Tuning a minibinder against an insect acylphosphatase

The site on this target, an insect acylphosphatase, mixes exposed phenylalanines with positively charged arginines and lysines. Aromatic rings favor a nonpolar cover, while charges need water or a polar partner, so a binder must reconcile both within a small area.

Target sequence: MSSSSSSEEGLVRVDFKVFGRVQGVFFRKFTQKEGRTLGLRGYCRNTSEGTVAGVLEGPIAKVEQMKGWLQTVGSPQSRIDRAEFSLATPIPDYSFKGLFGIERTL

The starting design is a helical minibinder of 92 residues: SEEERRRREREEIRREYQEEFEEAEREAAEDPEALARKPSPNPVARQIARFAATAARPAREAEGDPEEDARDAAEAKETFWEQLLDFIRAQQ

Predicted starting complex, target first:
């Protein structure tokens, strides 16, 4: 397989779920901003359980930085009790075409 | 009742600081980073400025559903007023 890109970093996917006071405190908006700043793709959404869940895709170094942010920083009004992450899975290409986004919850 | 008393206290705090809060929202809409750096005359003013600057930043850069954004903003504001009451009580 050949690529025309001169930049070849392995991409990984991580699913996440963040527990605590993470809804109604702009958590998704700050997650979107941080994800875009790190050049990650994926999304986050509120869940019916009161958590925020989503997907991170990108170079492993940036994904690890985002995991740290989700565990310890979050939005100013949030209280992060814990975050759960899947194992990082290598992926051949991004599953998402656009910037990191927010998805609707039901 | 204690529940009624707490509700009245929250209403009084909101009324007392509403004008300062709205001014902070207007300042944050123009430049949230400048508001965040501005010296505050007291700890309550600092909490108000911090929230307003925080709330303005994602809204300025966000794309998405205006109705969800409005609901998120309203929820965050209600959370702020509850946290401000607790903050003021902790100052005493």
């Amino acid at each position: 397989m050949s690529s025309s890109s001169s930049s070849e970093e392995g991409l990984v996917r991580v699913d996440f779920k963040v527990f605590g006071r993470v809804q109604g405190v702009f958590f998704r908006k700050f997650t979107q901003k941080e994800g875009r700043t790190l050049g990650l793709r994926g999304y986050c959404r509120n869940t019916s359980e009161g958590t925020v869940a989503g997907v991170l895709e990108g170079p492993i170094a940036k994904v690890e930085q985002m995991k740290g942010w989700l565990q310890t920083v979050g939005s100013p009004q949030s209280r992060i009790d814990r975050a759960e992450f899947s194992l990082a899975t290598p992926i051949p290409d991004y599953s998402f075409k656009g910037l990191f986004g927010i998805e609707r919850t039901l | 009742s204690e529940e009624e008393r707490r509700r009245r206290e929250r209403e009084e705090i909101r009324r007392e600081y509403q004008e300062e809060f709205e001014e902070a929202e207007r300042e944050a809409a123009e430049d949230p980073e400048a508001l965040a750096r501005k010296p505050s005359p007291n700890p309550v003013a600092r909490q108000i400025a911090r929230f307003a600057a925080t709330a303005a930043r994602p809204a300025r850069e966000a794309e998405g559903d205006p109705e969800e954004d409005a609901r998120d903003a309203a929820e965050a504001k209600e959370t702020f007023w509850e946290q401000l009451l607790d903050f003021i009580r902790a100052q005493q």

Every structure and effect described here comes from computation and remains an unverified prediction. Each candidate mutates the binder and is compared with the baseline, the best design so far.

We begin with Asp72→Pro + Glu75→Arg, in the binder's fourth helix. Asp72 forms a salt bridge with target Arg28, and Glu75 rests against target Gly24. This candidate's predicted affinity is lower than the baseline's, and it has no reliable placement on the target. Proline may disrupt the helix, and both mutations remove negative charge facing a positive site.

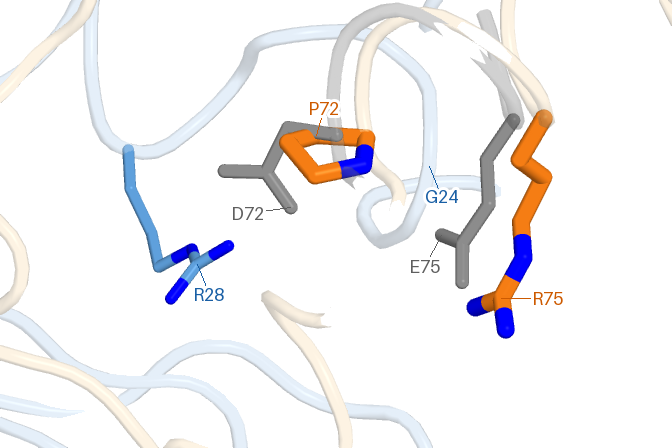
Asp72→Pro + Glu75→Arg overlaid on the baseline pose near Gly24 and Arg28, with old side chains gray, new ones orange and target residues blue. Each close-up shows one of several predicted models, with close polar atoms joined by dashes; the discussion ignores those that don't recur across predictions.

Phe51→Tyr + Ala55→Phe alters the third helix, where both original residues contact target Phe26 and Phe51 also meets target Gln77. The computed effect on binding is unfavorable. No convincing bound arrangement emerges, perhaps because a ring at 55 is too large or the hydroxyl at 51 fits poorly.

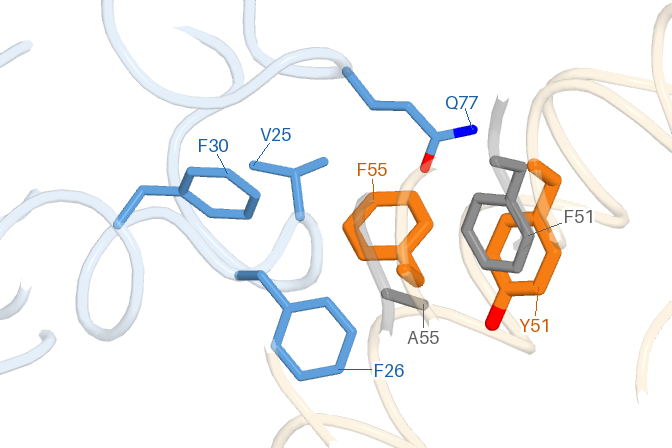
Phe51→Tyr + Ala55→Phe near target Phe26, Phe30 and Gln77.

In Glu68→Lys + Ala73→Thr, the glutamate being replaced pairs with target Arg28, and the alanine grazes target Phe26. Predicted binding is lower, and the model cannot settle on a complex. Lysine plausibly turns attraction to Arg28 into repulsion, though threonine may contribute.

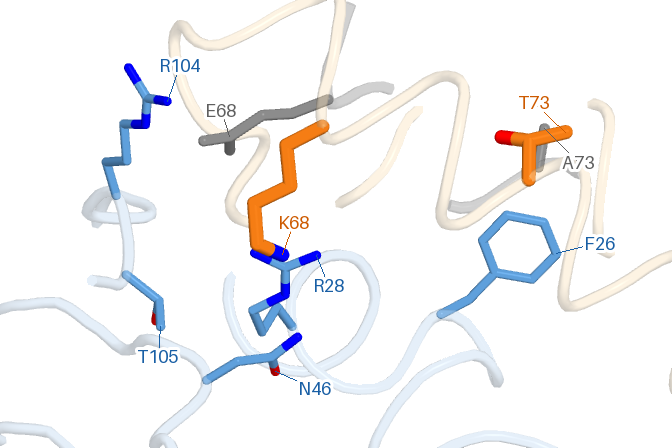
Glu68→Lys + Ala73→Thr overlaid on the baseline pose near target Phe26 and Arg28.

Glu63→Asn + Asp72→Glu changes two residues that form salt bridges: Glu63, in the loop between the helices, with target Arg36, and Asp72 with target Arg28. The interface is predicted to bind better, and this becomes the baseline. Asn63 only brushes target Gln32 and residues 102 to 104. Glu72 keeps the Arg28 bridge, lies against target Gly24 and Phe26, and hydrogen-bonds to the Phe26 backbone. Its extra methylene probably supplies the reach, although the two mutations are not separated.

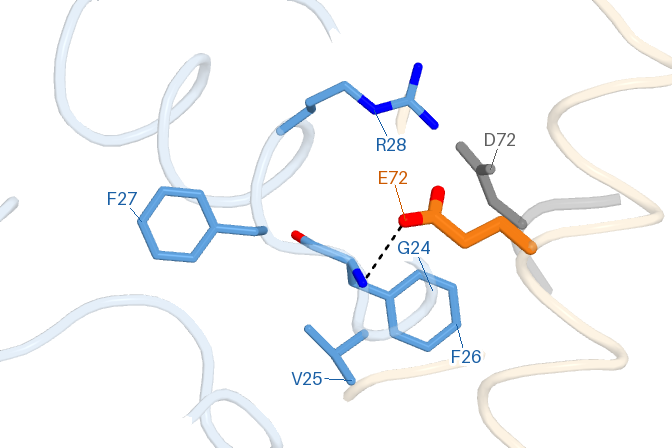
Asp72→Glu beside target Gly24, Phe26 and Arg28.

Phe51→His + Glu72→Met replaces a ring that now rests on target Gln77, along with the glutamate that engages target Gly24, Phe26 and Arg28. Modelled binding suffers badly, leaving no trustworthy pose. Methionine cannot reproduce the carboxylate's polar bonds, and histidine offers a smaller, more polar surface; either could matter.

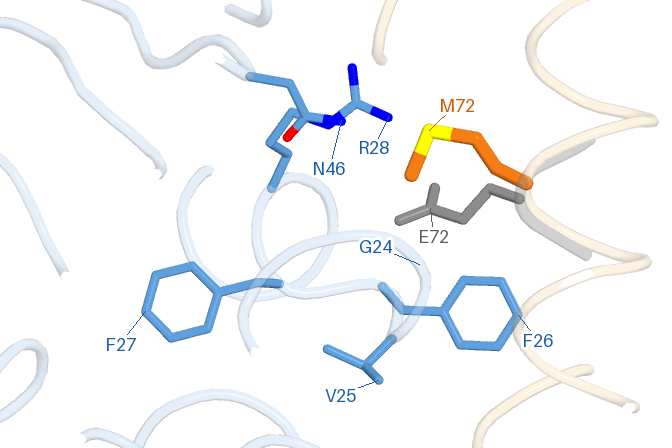
Glu72→Met overlaid on the baseline pose near target Gly24, Phe26 and Arg28.

Glu61→Trp + Glu72→Met combines the same mutation at 72 with one in the third helix, where Glu61 lies along target Arg36 and pairs with its charge. Predicted affinity is far lower, and the binder's position becomes uncertain. Giving up two salt bridges at once is a likely cause.

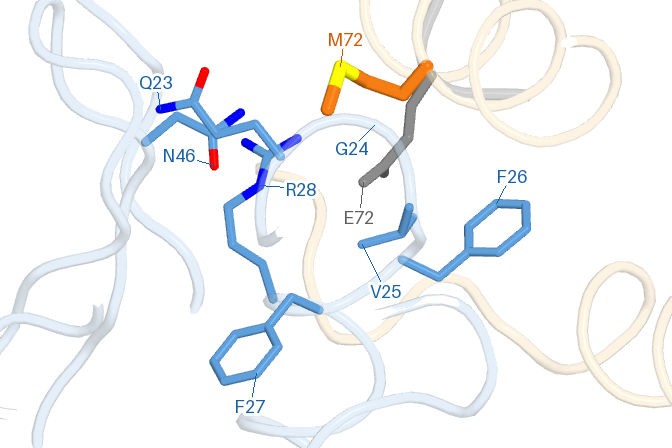
Glu72→Met overlaid on the baseline pose by target residues Gln23 to Arg28.

Glu61→Trp + Gln83→Met again replaces the partner of target Arg36, together with a fourth-helix glutamine that touches target Gln77 and hydrogen-bonds to its backbone. The expected effect on binding is strongly unfavorable, with no dependable complex. Even with Glu72 intact, trading these polar contacts for nonpolar bulk appears costly.

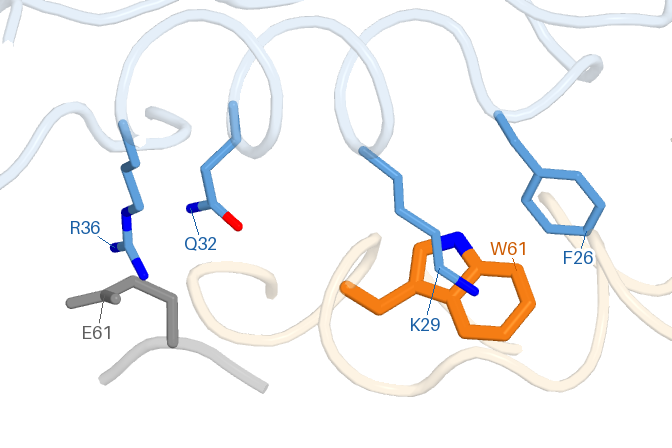
Glu61→Trp overlaid on the baseline pose near target Lys29, Gln32 and Arg36.

Pro58→Ala + Asn63→Glu removes a third-helix proline that skims target Lys29 and restores the original loop residue in place of the lightly engaged asparagine. Computed binding is much higher, and both mutations enter the baseline. Ala58 nestles against target Phe26 and Lys29, while Glu63 only grazes Lys29. Nearby, binder Arg57 gains contact with target Phe30, and binder Glu61 with target Lys29 and Lys33. Alanine can make the backbone hydrogen bond that proline cannot, so a more regular helix may seat better, though the restored charge could also help.

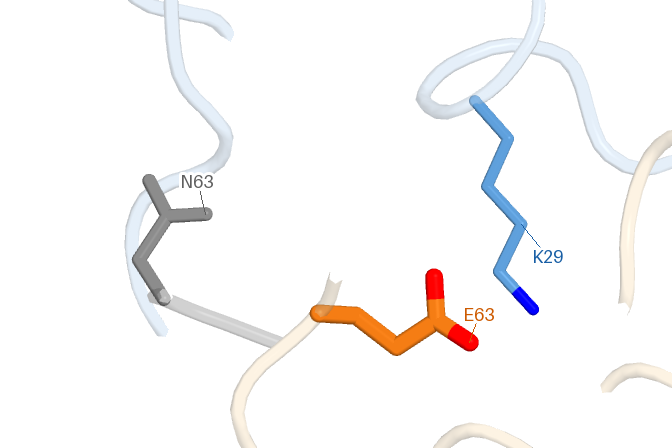
Asn63→Glu near target Lys29, with the previous binder overlaid on the new pose.

Ala55→Leu + Glu72→Asp enlarges one neighbor of target Phe26 and shortens another, the glutamate that also reaches target Gly24 and Arg28. The interface is predicted to bind worse. Leu55 still meets Phe26, and Asp72 keeps Phe26 and Arg28 but loses Gly24 and the backbone hydrogen bond. Binder Glu61 gains a bridge to target Lys33, while binder Glu68 loses a hydrogen bond to target Thr105. Aspartate seems too short to do everything glutamate does.

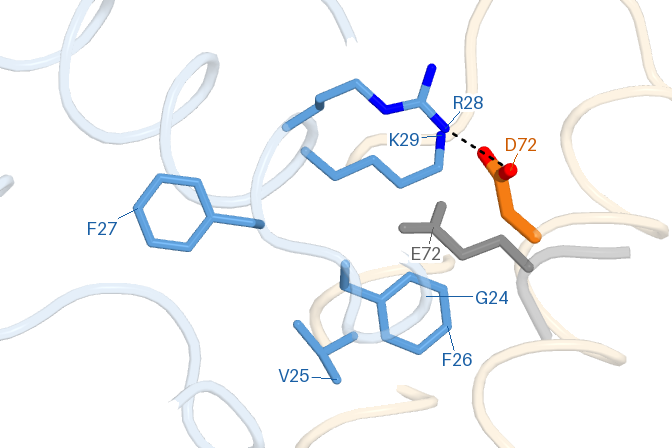
Glu72→Asp near target Gly24, Phe26 and Arg28.

Ala55→Leu + Arg57→Met changes the residues lying against target Phe26 and Phe30, respectively. Predicted binding is essentially unaffected, so the baseline stays. Both replacements keep those partners, and added contacts, from binder Glu33 to target Lys33 and binder Thr54 to Phe26, bring no evident gain. Leucine thus looks tolerable, which points toward Asp72 as the previous candidate's weakness.

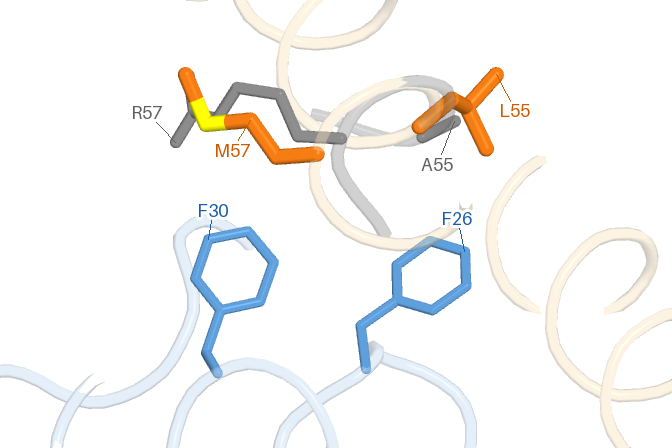
Ala55→Leu + Arg57→Met beside target Phe26 and Phe30.

Glu68→Gly + Asp69→Tyr acts on the fourth helix, where Glu68 bonds to target Arg28 and Thr105, and Asp69 pairs with target Lys29. The candidate's computed affinity is far lower, and its docking is unresolved. Both charge pairs become impossible, and glycine may also loosen the helix.

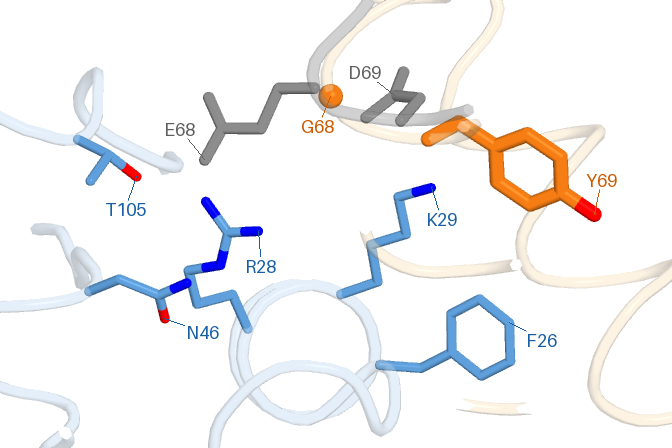
Glu68→Gly + Asp69→Tyr overlaid on the baseline pose near target Arg28, Lys29 and Thr105.

Arg57→Gln + Glu72→Met replaces the arginine on target Phe30 and the glutamate spanning target Gly24, Phe26 and Arg28. The predicted effect on binding is unfavorable. Gln57 hardly reaches Phe30, and Met72 touches Phe26 and target Lys29 but makes neither the salt bridge nor the backbone hydrogen bond. Neighboring contacts shift too: binder Thr54 replaces Phe51 against target Gln77, and binder Glu75 leaves Gly24. Nonpolar contact at 72 appears a poor substitute for the carboxylate, and thinner cover on Phe30 may add to the loss.

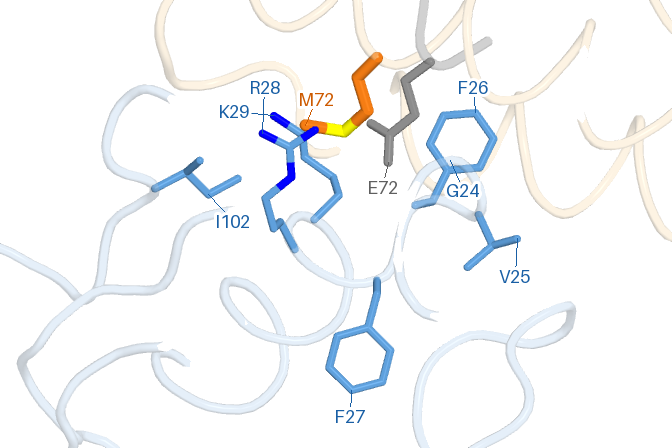
Glu72→Met near target Gly24, Phe26, Arg28 and Lys29.

Ala76→Thr + Phe80→Asn lies farther along the fourth helix. Binder Ala76 sits against target Phe26 and uses its backbone to hydrogen-bond with target Gly24 and Gln77, while Phe80 just brushes Gln77. Modelled binding is much lower. Thr76 still touches Phe26 and bonds to the Gly24 backbone, but the Gln77 bond passes to Asn80, and binder Glu72 and Glu75 stop resting on Gly24. Branched threonine may hold the helix away from the target loop, or losing Phe80 may destabilize the binder.

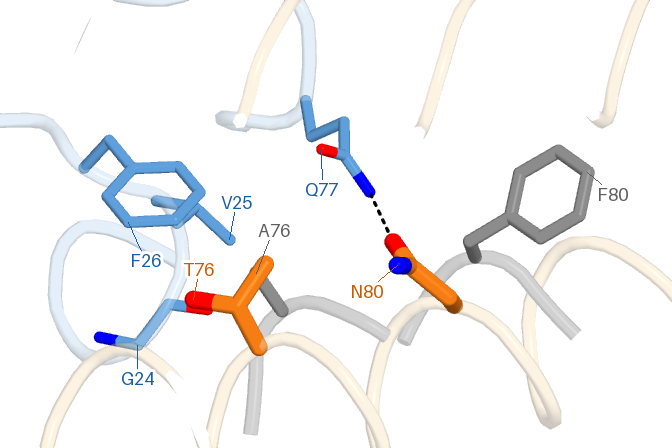
Ala76→Thr + Phe80→Asn near target Gly24, Phe26 and Gln77.

Ala55→Val + Glu63→Lys enlarges the alanine on target Phe26 and reverses a loop charge that lightly touches target Lys29. The interface is predicted to bind about as before, and neither mutation is kept. Both new residues retain their contacts, and the backbone of binder Ala62 gains a hydrogen bond to Lys29. Position 63 seems peripheral enough to accept either charge, hinting that Ala58 drove the earlier gain.

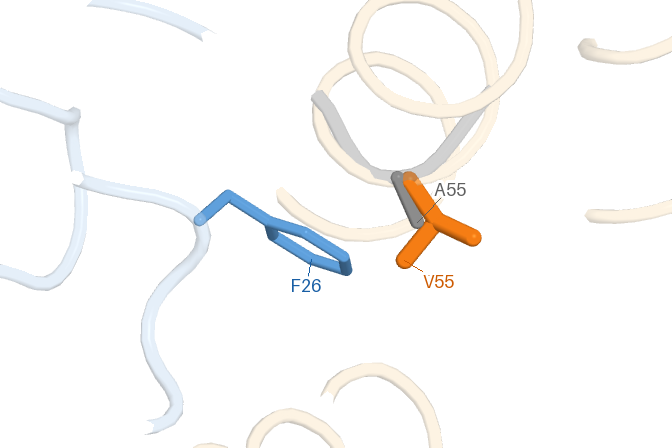
Ala55→Val beside target Phe26.

Thr54→Ile + Glu72→Phe replaces a third-helix threonine lying on target Phe30 and Pro76, plus the glutamate bonded to target Phe26 and Arg28. Expected binding suffers severely, and no credible pose remains. A ring at 72 forfeits both polar bonds and may crowd the target loop; the share owed to isoleucine is unknown.

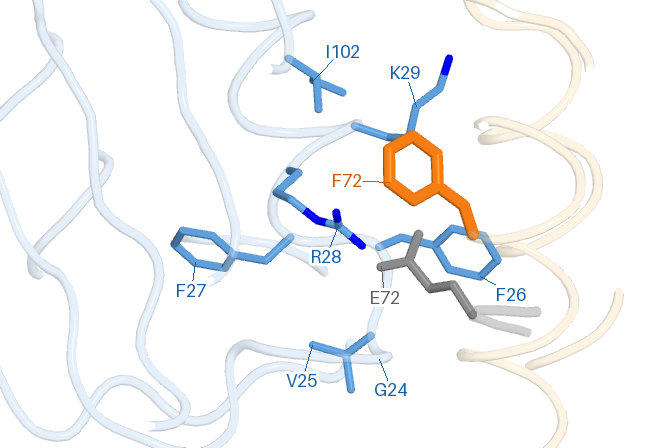
Glu72→Phe overlaid on the baseline pose near target Gly24, Phe26 and Arg28.

Arg57→Ile + Ala70→Arg changes the arginine against target Phe30 and a fourth-helix alanine with no lasting target contact. Predicted affinity is higher, and both mutations are kept. Ile57 covers Phe30 and also reaches target Lys33, plausibly fitting the ring while removing a positive charge near the lysine. Methionine removed that charge without evident gain, so shape may matter too. Arg70 stays clear of the target, and contacts cannot explain any part it plays.

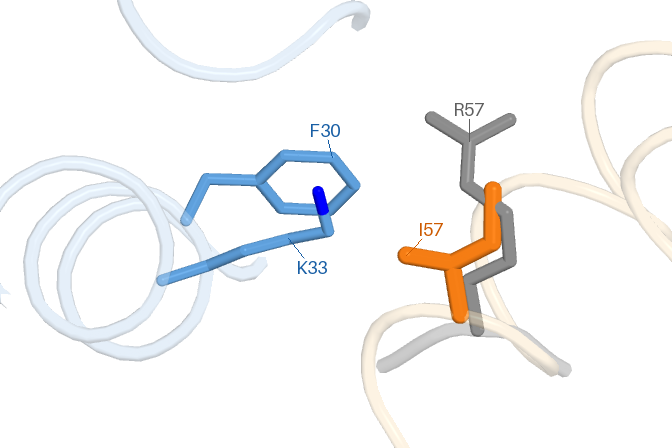
Arg57→Ile beside target Phe30 and Lys33.

That candidate is the best overall, with a confidently modelled interface and predicted binding far better than at the start. It carries Arg57→Ile + Pro58→Ala + Ala70→Arg + Asp72→Glu, with position 63 back to glutamate.

Final sequence: SEEERRRREREEIRREYQEEFEEAEREAAEDPEALARKPSPNPVARQIARFAATAAIAAREAEGDPEEDRREAAEAKETFWEQLLDFIRAQQ

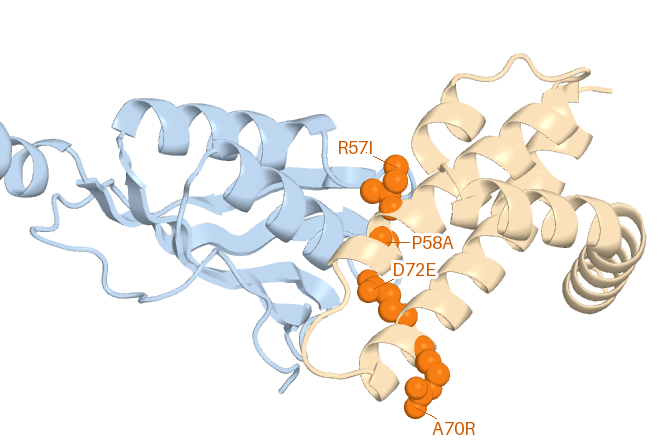
The final complex, with the target pale blue, the binder pale orange and side chains that differ from the start as orange spheres.

The predictions favor a binder that covers the target's Phe26 and Phe30 closely and meets the surrounding positive charges with acids. Glutamate at binder position 72 appears central, being long enough to bond to the Phe26 backbone while pairing with Arg28 and Lys29. Binder Glu68 and Asp69 support it on those same charges, and Glu61 and Gln83 are best left polar.

Around Phe26, the predictions favor the binder's Phe51 and small alanines at 58, 73 and 76, with the last allowing close backbone contact with the target loop. Over Phe30 they favor binder Thr54 and a branched nonpolar residue at 57. Position 55 seems to accept alanine, valine or leucine, and 63 either charge. Since mutations came in pairs, these preferences are inferences. The changes they argue against are proline in the contacting helices, new aromatic bulk at the interface, and removing or reversing the acids that face Arg28 and Lys29.